# Mutating a nanobody against a Clp ATPase C-terminal domain

The target was a Clp ATPase C-terminal domain-containing protein from Chlamydiia.

Target sequence: MFSQDGVKLDFTEDALKAVAKKAIDAGTGARALRMILENSLSDLMFDIPSDETVKEVLIEKETIADGKDPVVKRDDTKKIA

Starting nanobody, numbered sequentially like the target: QVQLQESGGGLVQAGGSLRLSCAASGRTFNLFSMGWFRQAPGTEREFVAAILVKGSVPYYADSVKGRFTISIDKAKNTVYLQMNSLKPEDTAVYYCAALELDYYFRLSDYWGQGTQVTVSS

This is the structural model for those sequences.
């Protein structure tokens, strides 16, 4: 997975399918996909930027469909400082 | 920054076909989706089709389902819209759009300049 200074963010294939299904169900407006991502990722968008220990976030189907917490991997070397 | 360049528009008779292309350039590795919107005079811009880049997952507006097919060439960062069985109602300016989701969870929209599709009866 490709990474840049910051958190590595990835979606499983099933999560991508769930996003597409929600976009279809929500209608066809220009803002539909943006709104689905904002609604599905809102807690992450609030919490993750403030936690410097987070290195990777994996979004699963259940994160999109059911609001399950994402899988978060952390860099333990930062928690001592 | 992402730049989008459309091509492939033109004049075609009803029942005909056209293929639109949209090439993305610049900082493209964080693109979440690419797709197509259209706008006829006096109307709001409406969604046509999109593809989620990573999984190549397409989805379509009901009005074009079964007639239009979206695809992506990831090596070229180019999406295609194959438009078959065209109707006069499909006449519009077609805009390529891309949605970026970056490592800081910020969403950014990018738009092309549009390409005219005209379907005559």

All structures and binding effects described here were predicted by computer, and none was measured in a laboratory.

## 1. L52T

Leu52, in the binder's CDR2, rested against the target's Leu16, Val19 and Ala20. Replacing it with threonine was disfavored by the calculation, and the starting design remained the running best. The mutant could not be placed reliably on the target. Threonine is shorter and carries a hydroxyl, so it probably covered this nonpolar helix face poorly.

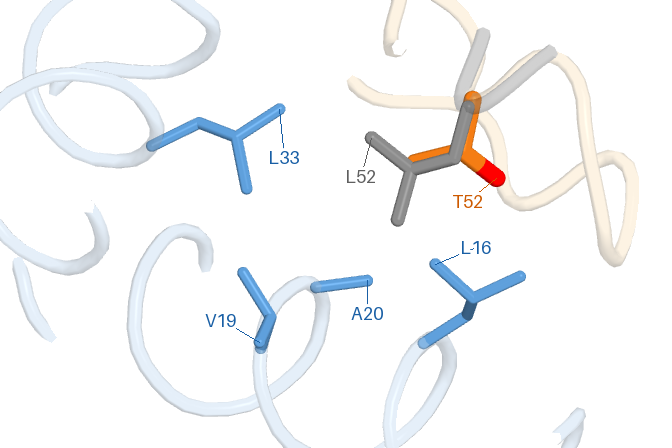
L52T beside target Leu16, Val19, Ala20 and Leu33, with the old side chain gray, the new one orange and target residues blue. Dashes in these pictures mark polar contacts in a single prediction; the discussion ignores those that don't recur across predictions.

## 2. Y103N

Tyr103 in CDR3 lay against Ser3 of the target's N-terminal loop. The predicted effect of asparagine was positive, and this mutant became the running best. Asn103 only grazed target Phe2, Ser3, Asp5 and Val7. Such light contacts do not explain the gain, though a small polar side chain may have fitted beside the loop more easily than a ring.

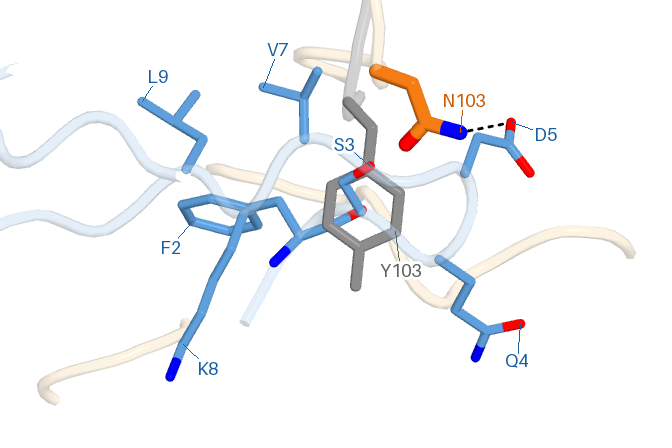
Y103N with the target's Phe2 to Asp5 and Val7 to Leu9.

## 3. G55S

Gly55 in CDR2 made only glancing contact with target Leu16. Serine here was predicted to diminish binding sharply and was not kept. No dependable model of the complex emerged, leaving the cause unclear. One possibility is that serine put a hydroxyl beside the leucine while offering little nonpolar surface in return.

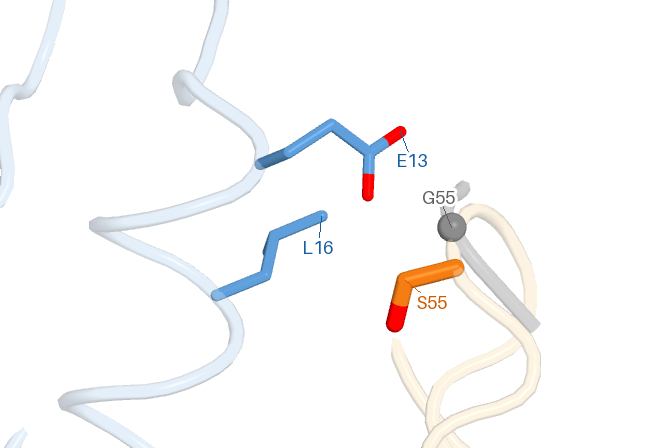
G55S near target Glu13 and Leu16.

## 4. F29M

The binder's Phe29, in CDR1, brushed the target's Met1. Methionine left predicted binding essentially unchanged, so the running best stood. Met29 had no consistent partner, while the binder's Leu101 picked up target Leu41. Position 29 appeared too peripheral for its ring to matter much.

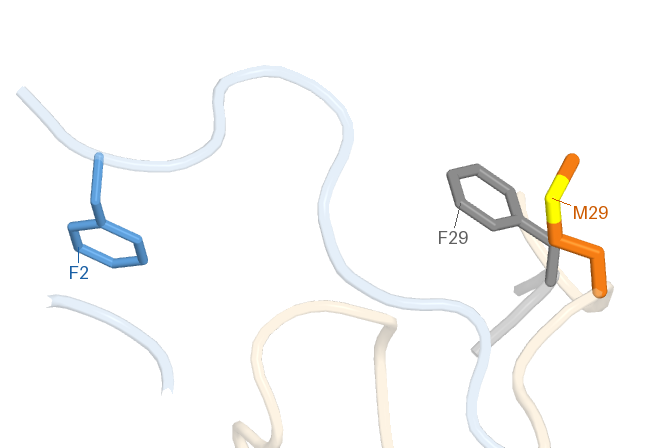
F29M with target Phe2.

## 5. F32Y

Phe32 in CDR1 sat among the target's Phe11, Leu16, Leu33 and Leu37. The calculation strongly disfavored tyrosine, which was discarded. The mutant's position on the target was uncertain. Tyrosine differs by just a hydroxyl, suggesting that this hydrophobic pocket had neither room nor a hydrogen-bond partner for it.

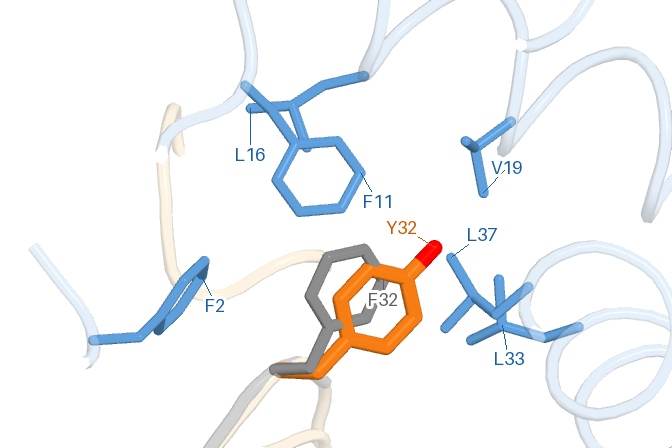
F32Y laid onto the earlier design's pose, among target Phe11, Leu16, Val19, Leu33 and Leu37.

## 6. N30T/F32I

This mutant changed CDR1 at Asn30, which skimmed target Phe2, and at Phe32 in its hydrophobic pocket. Together the mutations had a strongly negative predicted effect, and neither was carried forward. The complex could not be modelled with confidence. Losing the ring was a plausible cause, but this mutant alone could not separate the two changes.

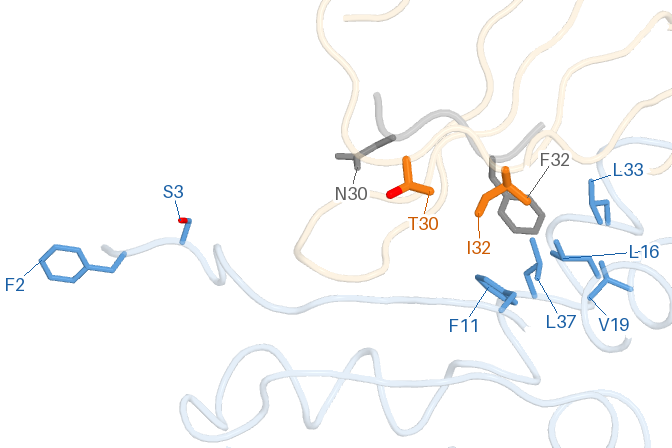
N30T/F32I with target Phe2, Ser3, Phe11, Leu16, Val19, Leu33 and Leu37.

## 7. L107F

Leu107 in CDR3 leaned on target Arg34, Leu37 and Glu38, and its backbone hydrogen-bonded to Arg34. The calculation was about neutral toward phenylalanine, so leucine stayed. Phe107 met the same residues without the hydrogen bond, and the binder's Leu101 lost touch with target Phe11. The helix surface seemed to accept a larger hydrophobic group without rewarding it.

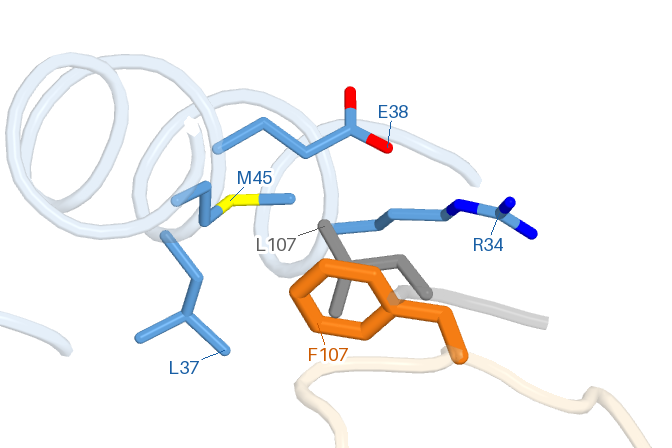
L107F against target Arg34, Leu37, Glu38 and Met45.

## 8. S108G

Ser108 in CDR3 was in faint contact with target Arg34. Glycine made no appreciable difference to predicted binding and was not adopted. It too grazed Arg34, while the binder's Leu107 lost its backbone hydrogen bond and Leu101 gained contact with target Leu41. The serine side chain probably contributed little.

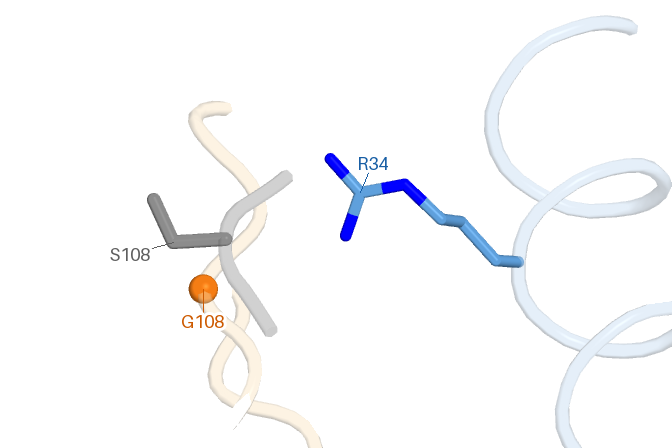
S108G next to target Arg34.

## 9. K54H

Lys54 in CDR2 formed a salt bridge with target Asp10, hydrogen-bonded to the backbone of Phe11 and lay along Leu16. Histidine was heavily disfavored by the calculation, and lysine was retained. No trustworthy binding arrangement was found. Shorter and mostly uncharged at neutral pH, histidine probably could not reproduce lysine's polar interactions with the target strand.

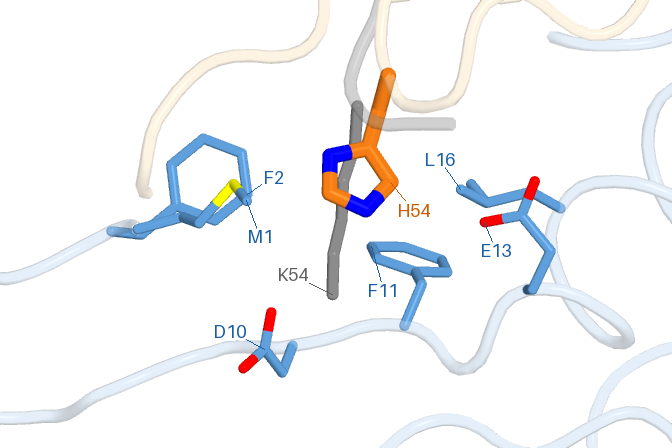
K54H with target Asp10, Phe11, Glu13 and Leu16.

## 10. V57I

The binder's Val57, in CDR2, only just reached target Leu16 and Ala20. Isoleucine was predicted to boost binding and joined Y103N in the running best. Ile57 settled against target Leu16 and Lys17. Its extra carbon likely closed a small gap to the helix while preserving valine's branched shape.

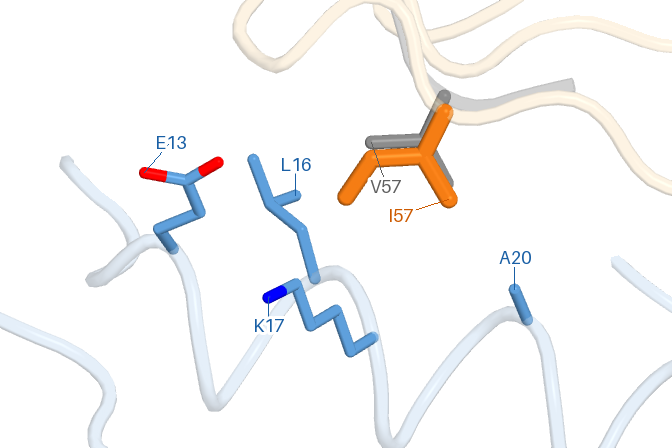
V57I beside target Glu13, Leu16, Lys17 and Ala20.

## 11. L99F

Leu99 in CDR3 contacted target Leu33. With phenylalanine, the predicted effect was severely negative, and the mutation was dropped. Phe99 touched target Ala30 instead. Farther along CDR3, Asn103 lost a backbone-to-backbone hydrogen bond that it made with target Val7 in the running best, and Tyr104 lost its hold on target Gln4 and Gly6. The bulky ring may have pushed the whole loop out of position.

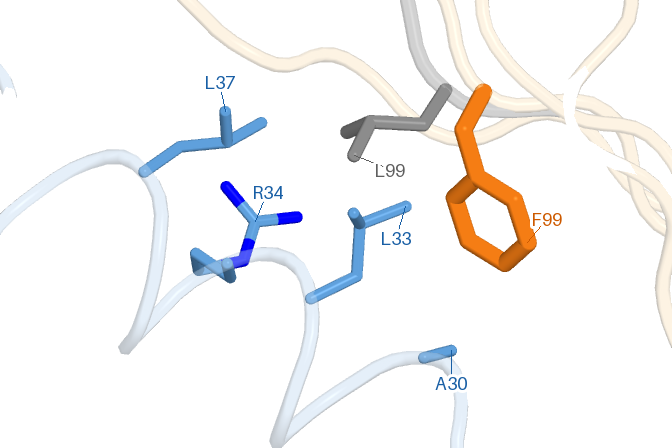
L99F with target Ala30, Leu33, Arg34 and Leu37.

## 12. Y104L

Tyr104 in CDR3 hydrogen-bonded to the backbone of target Gln4 and lay over Asp5 and Gly6. Leucine was neither favored nor disfavored to any real degree, so the running best kept tyrosine. Leu104 found no stable contact, and the binder's Asn103 stopped resting on target Val7. These interactions with the N-terminal loop apparently counted for little by themselves.

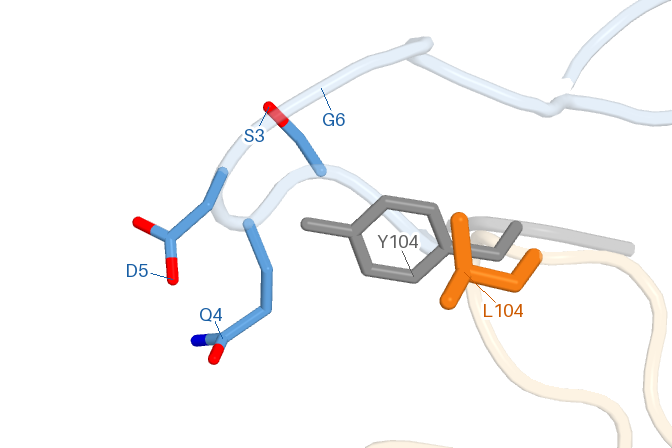
Y104L beside target Ser3, Gln4, Asp5 and Gly6.

## 13. F32L

In the running best, the binder's Phe32 was surrounded by target Phe11, Leu16, Val19, Leu33 and Leu37. Leucine was predicted to diminish binding greatly and was set aside. The mutant had no well-defined placement. Since leucine is also nonpolar, the pocket seemed to need the ring's size and shape as well as its hydrophobicity.

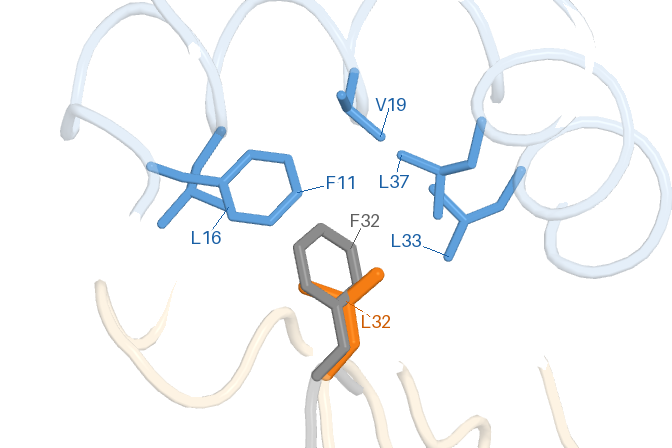
F32L among target Phe11, Leu16, Val19, Leu33 and Leu37.

## 14. F32I

Isoleucine next replaced Phe32 in the same pocket, this time with Asn30 intact. The calculation strongly disfavored it, leaving the running best unchanged. Again the complex was poorly determined, probably because a smaller, branched side chain underfilled the pocket. F32I could therefore have accounted for the result of N30T/F32I, although the effect of N30T remained unknown.

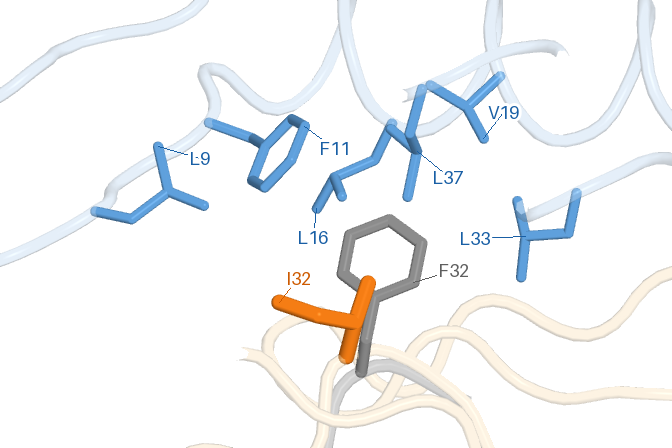
F32I with target Leu9, Phe11, Leu16, Val19, Leu33 and Leu37.

## 15. F105I

Phe105 in CDR3 occupied a hydrophobic patch made of the target's Val7, Leu9, Leu44, Met45, Ile48 and Val57. Isoleucine was favored by the calculation and entered the running best. Ile105 gave up target Ile48 and Val57 but added Phe2 and Leu41. The binder's Leu101 also reached Leu41, while Asn103 eased away from target Gly6 and Val7. The more compact side chain may have let CDR3 sit closer to the helix bearing Leu41.

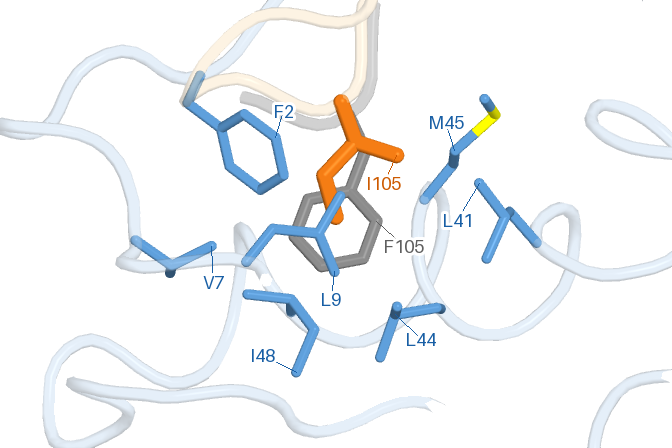
F105I among target Phe2, Val7, Leu9, Leu41, Leu44, Met45 and Ile48.

## 16. G55F/Y59L

Both mutations fell in CDR2, where Gly55 lightly met target Leu16 and Tyr59 covered target Ala20, Ala23 and Ile24. The pair was predicted to boost binding, and both were carried forward.

Phe55 spread across target Thr12, Glu13 and Leu16, while Leu59 kept Ala20 and Ile24. In the binder's framework, Phe37 and the backbone of Arg45 engaged target Arg31, and Phe47 reached Ala30. The binder's Phe32 lost target Leu33, and Lys54 lost Leu16. The new ring may have supplied the nonpolar surface that serine lacked, but neither mutation was tested alone, so neither could take the credit.

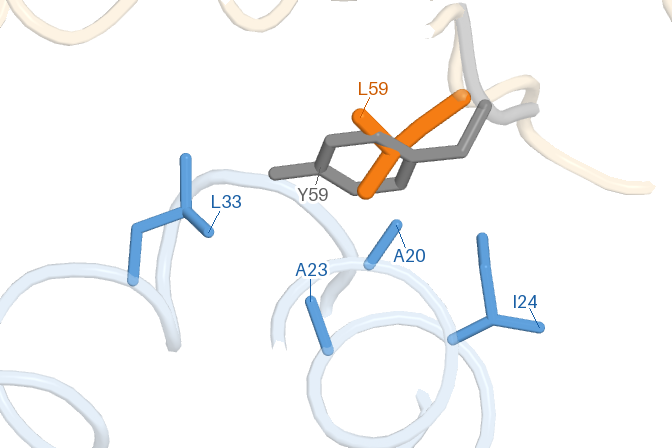
Y59L with target Ala20, Ala23, Ile24 and Leu33.

## 17. F32L

Leucine was tried again at binder position 32, where phenylalanine now touched target Phe11, Leu16, Val19 and Leu37. The predicted effect was negative, though milder than before, and Phe32 stayed. Leu32 retained only Leu37, while the binder's Phe37 lost target Arg31 and Phe47 lost Thr28. The mutations added in the meantime may have held the complex together, but leucine still seemed too small for the pocket.

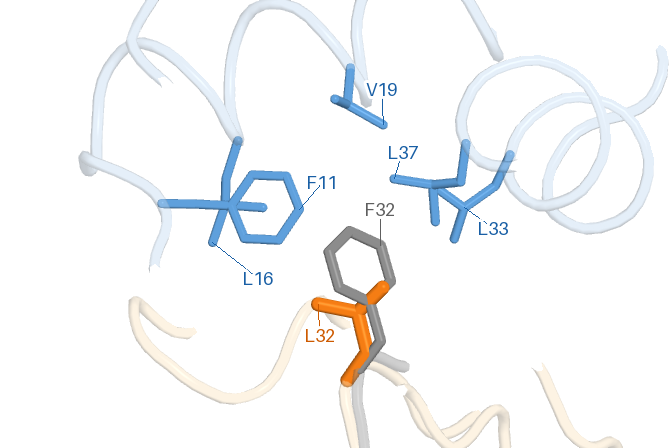
F32L in the updated design, with target Phe11, Leu16, Val19, Leu33 and Leu37.

## The best design

The best design carried G55F/V57I/Y59L/Y103N/F105I. The calculation favored it over the start by a wide margin and modelled its interface with confidence.

Final sequence: QVQLQESGGGLVQAGGSLRLSCAASGRTFNLFSMGWFRQAPGTEREFVAAILVKFSIPLYADSVKGRFTISIDKAKNTVYLQMNSLKPEDTAVYYCAALELDNYIRLSDYWGQGTQVTVSS

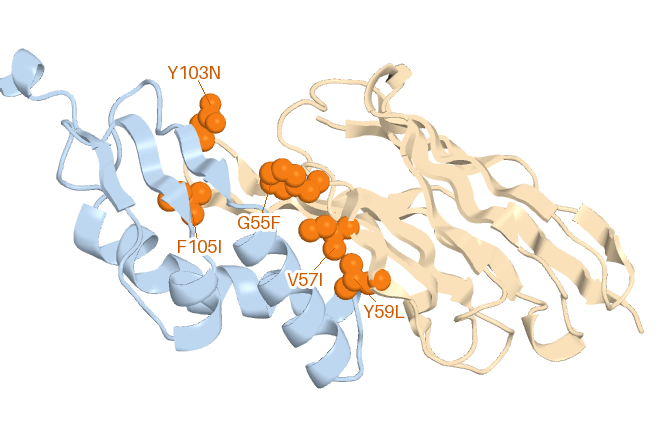
The whole final complex, with the target pale blue, the binder pale orange and side chains that differ from the start as orange spheres.

## What this target wants from a binder

The predictions favored a largely hydrophobic interface with closely fitted side chains. At its center, binder position 32 needed phenylalanine against target Phe11, Leu16, Val19 and Leu37. Leu52 suited the nonpolar helix face, Leu99 suited target Leu33, and Lys54 provided the reach and charge for target Asp10.

Around this core, the calculation preferred isoleucine at binder position 57 beside target Leu16 and Lys17, isoleucine at 105 against target Leu41, Leu44 and Met45, and a small polar asparagine at 103. Phe55 and Leu59 were favored as a pair. The binder's Leu101, its framework Phe37 and Phe47, and the salt bridge from its Asp109 to target Arg34 also featured in the modelled interface, but were never mutated.

The changes to avoid, by these predictions, were a hydroxyl or a smaller aliphatic side chain at binder position 32, threonine at 52, histidine at 54, serine at 55 and a bulky ring at 99. Positions 29, 104, 107 and 108 tolerated the substitutions tried, with no predicted gain.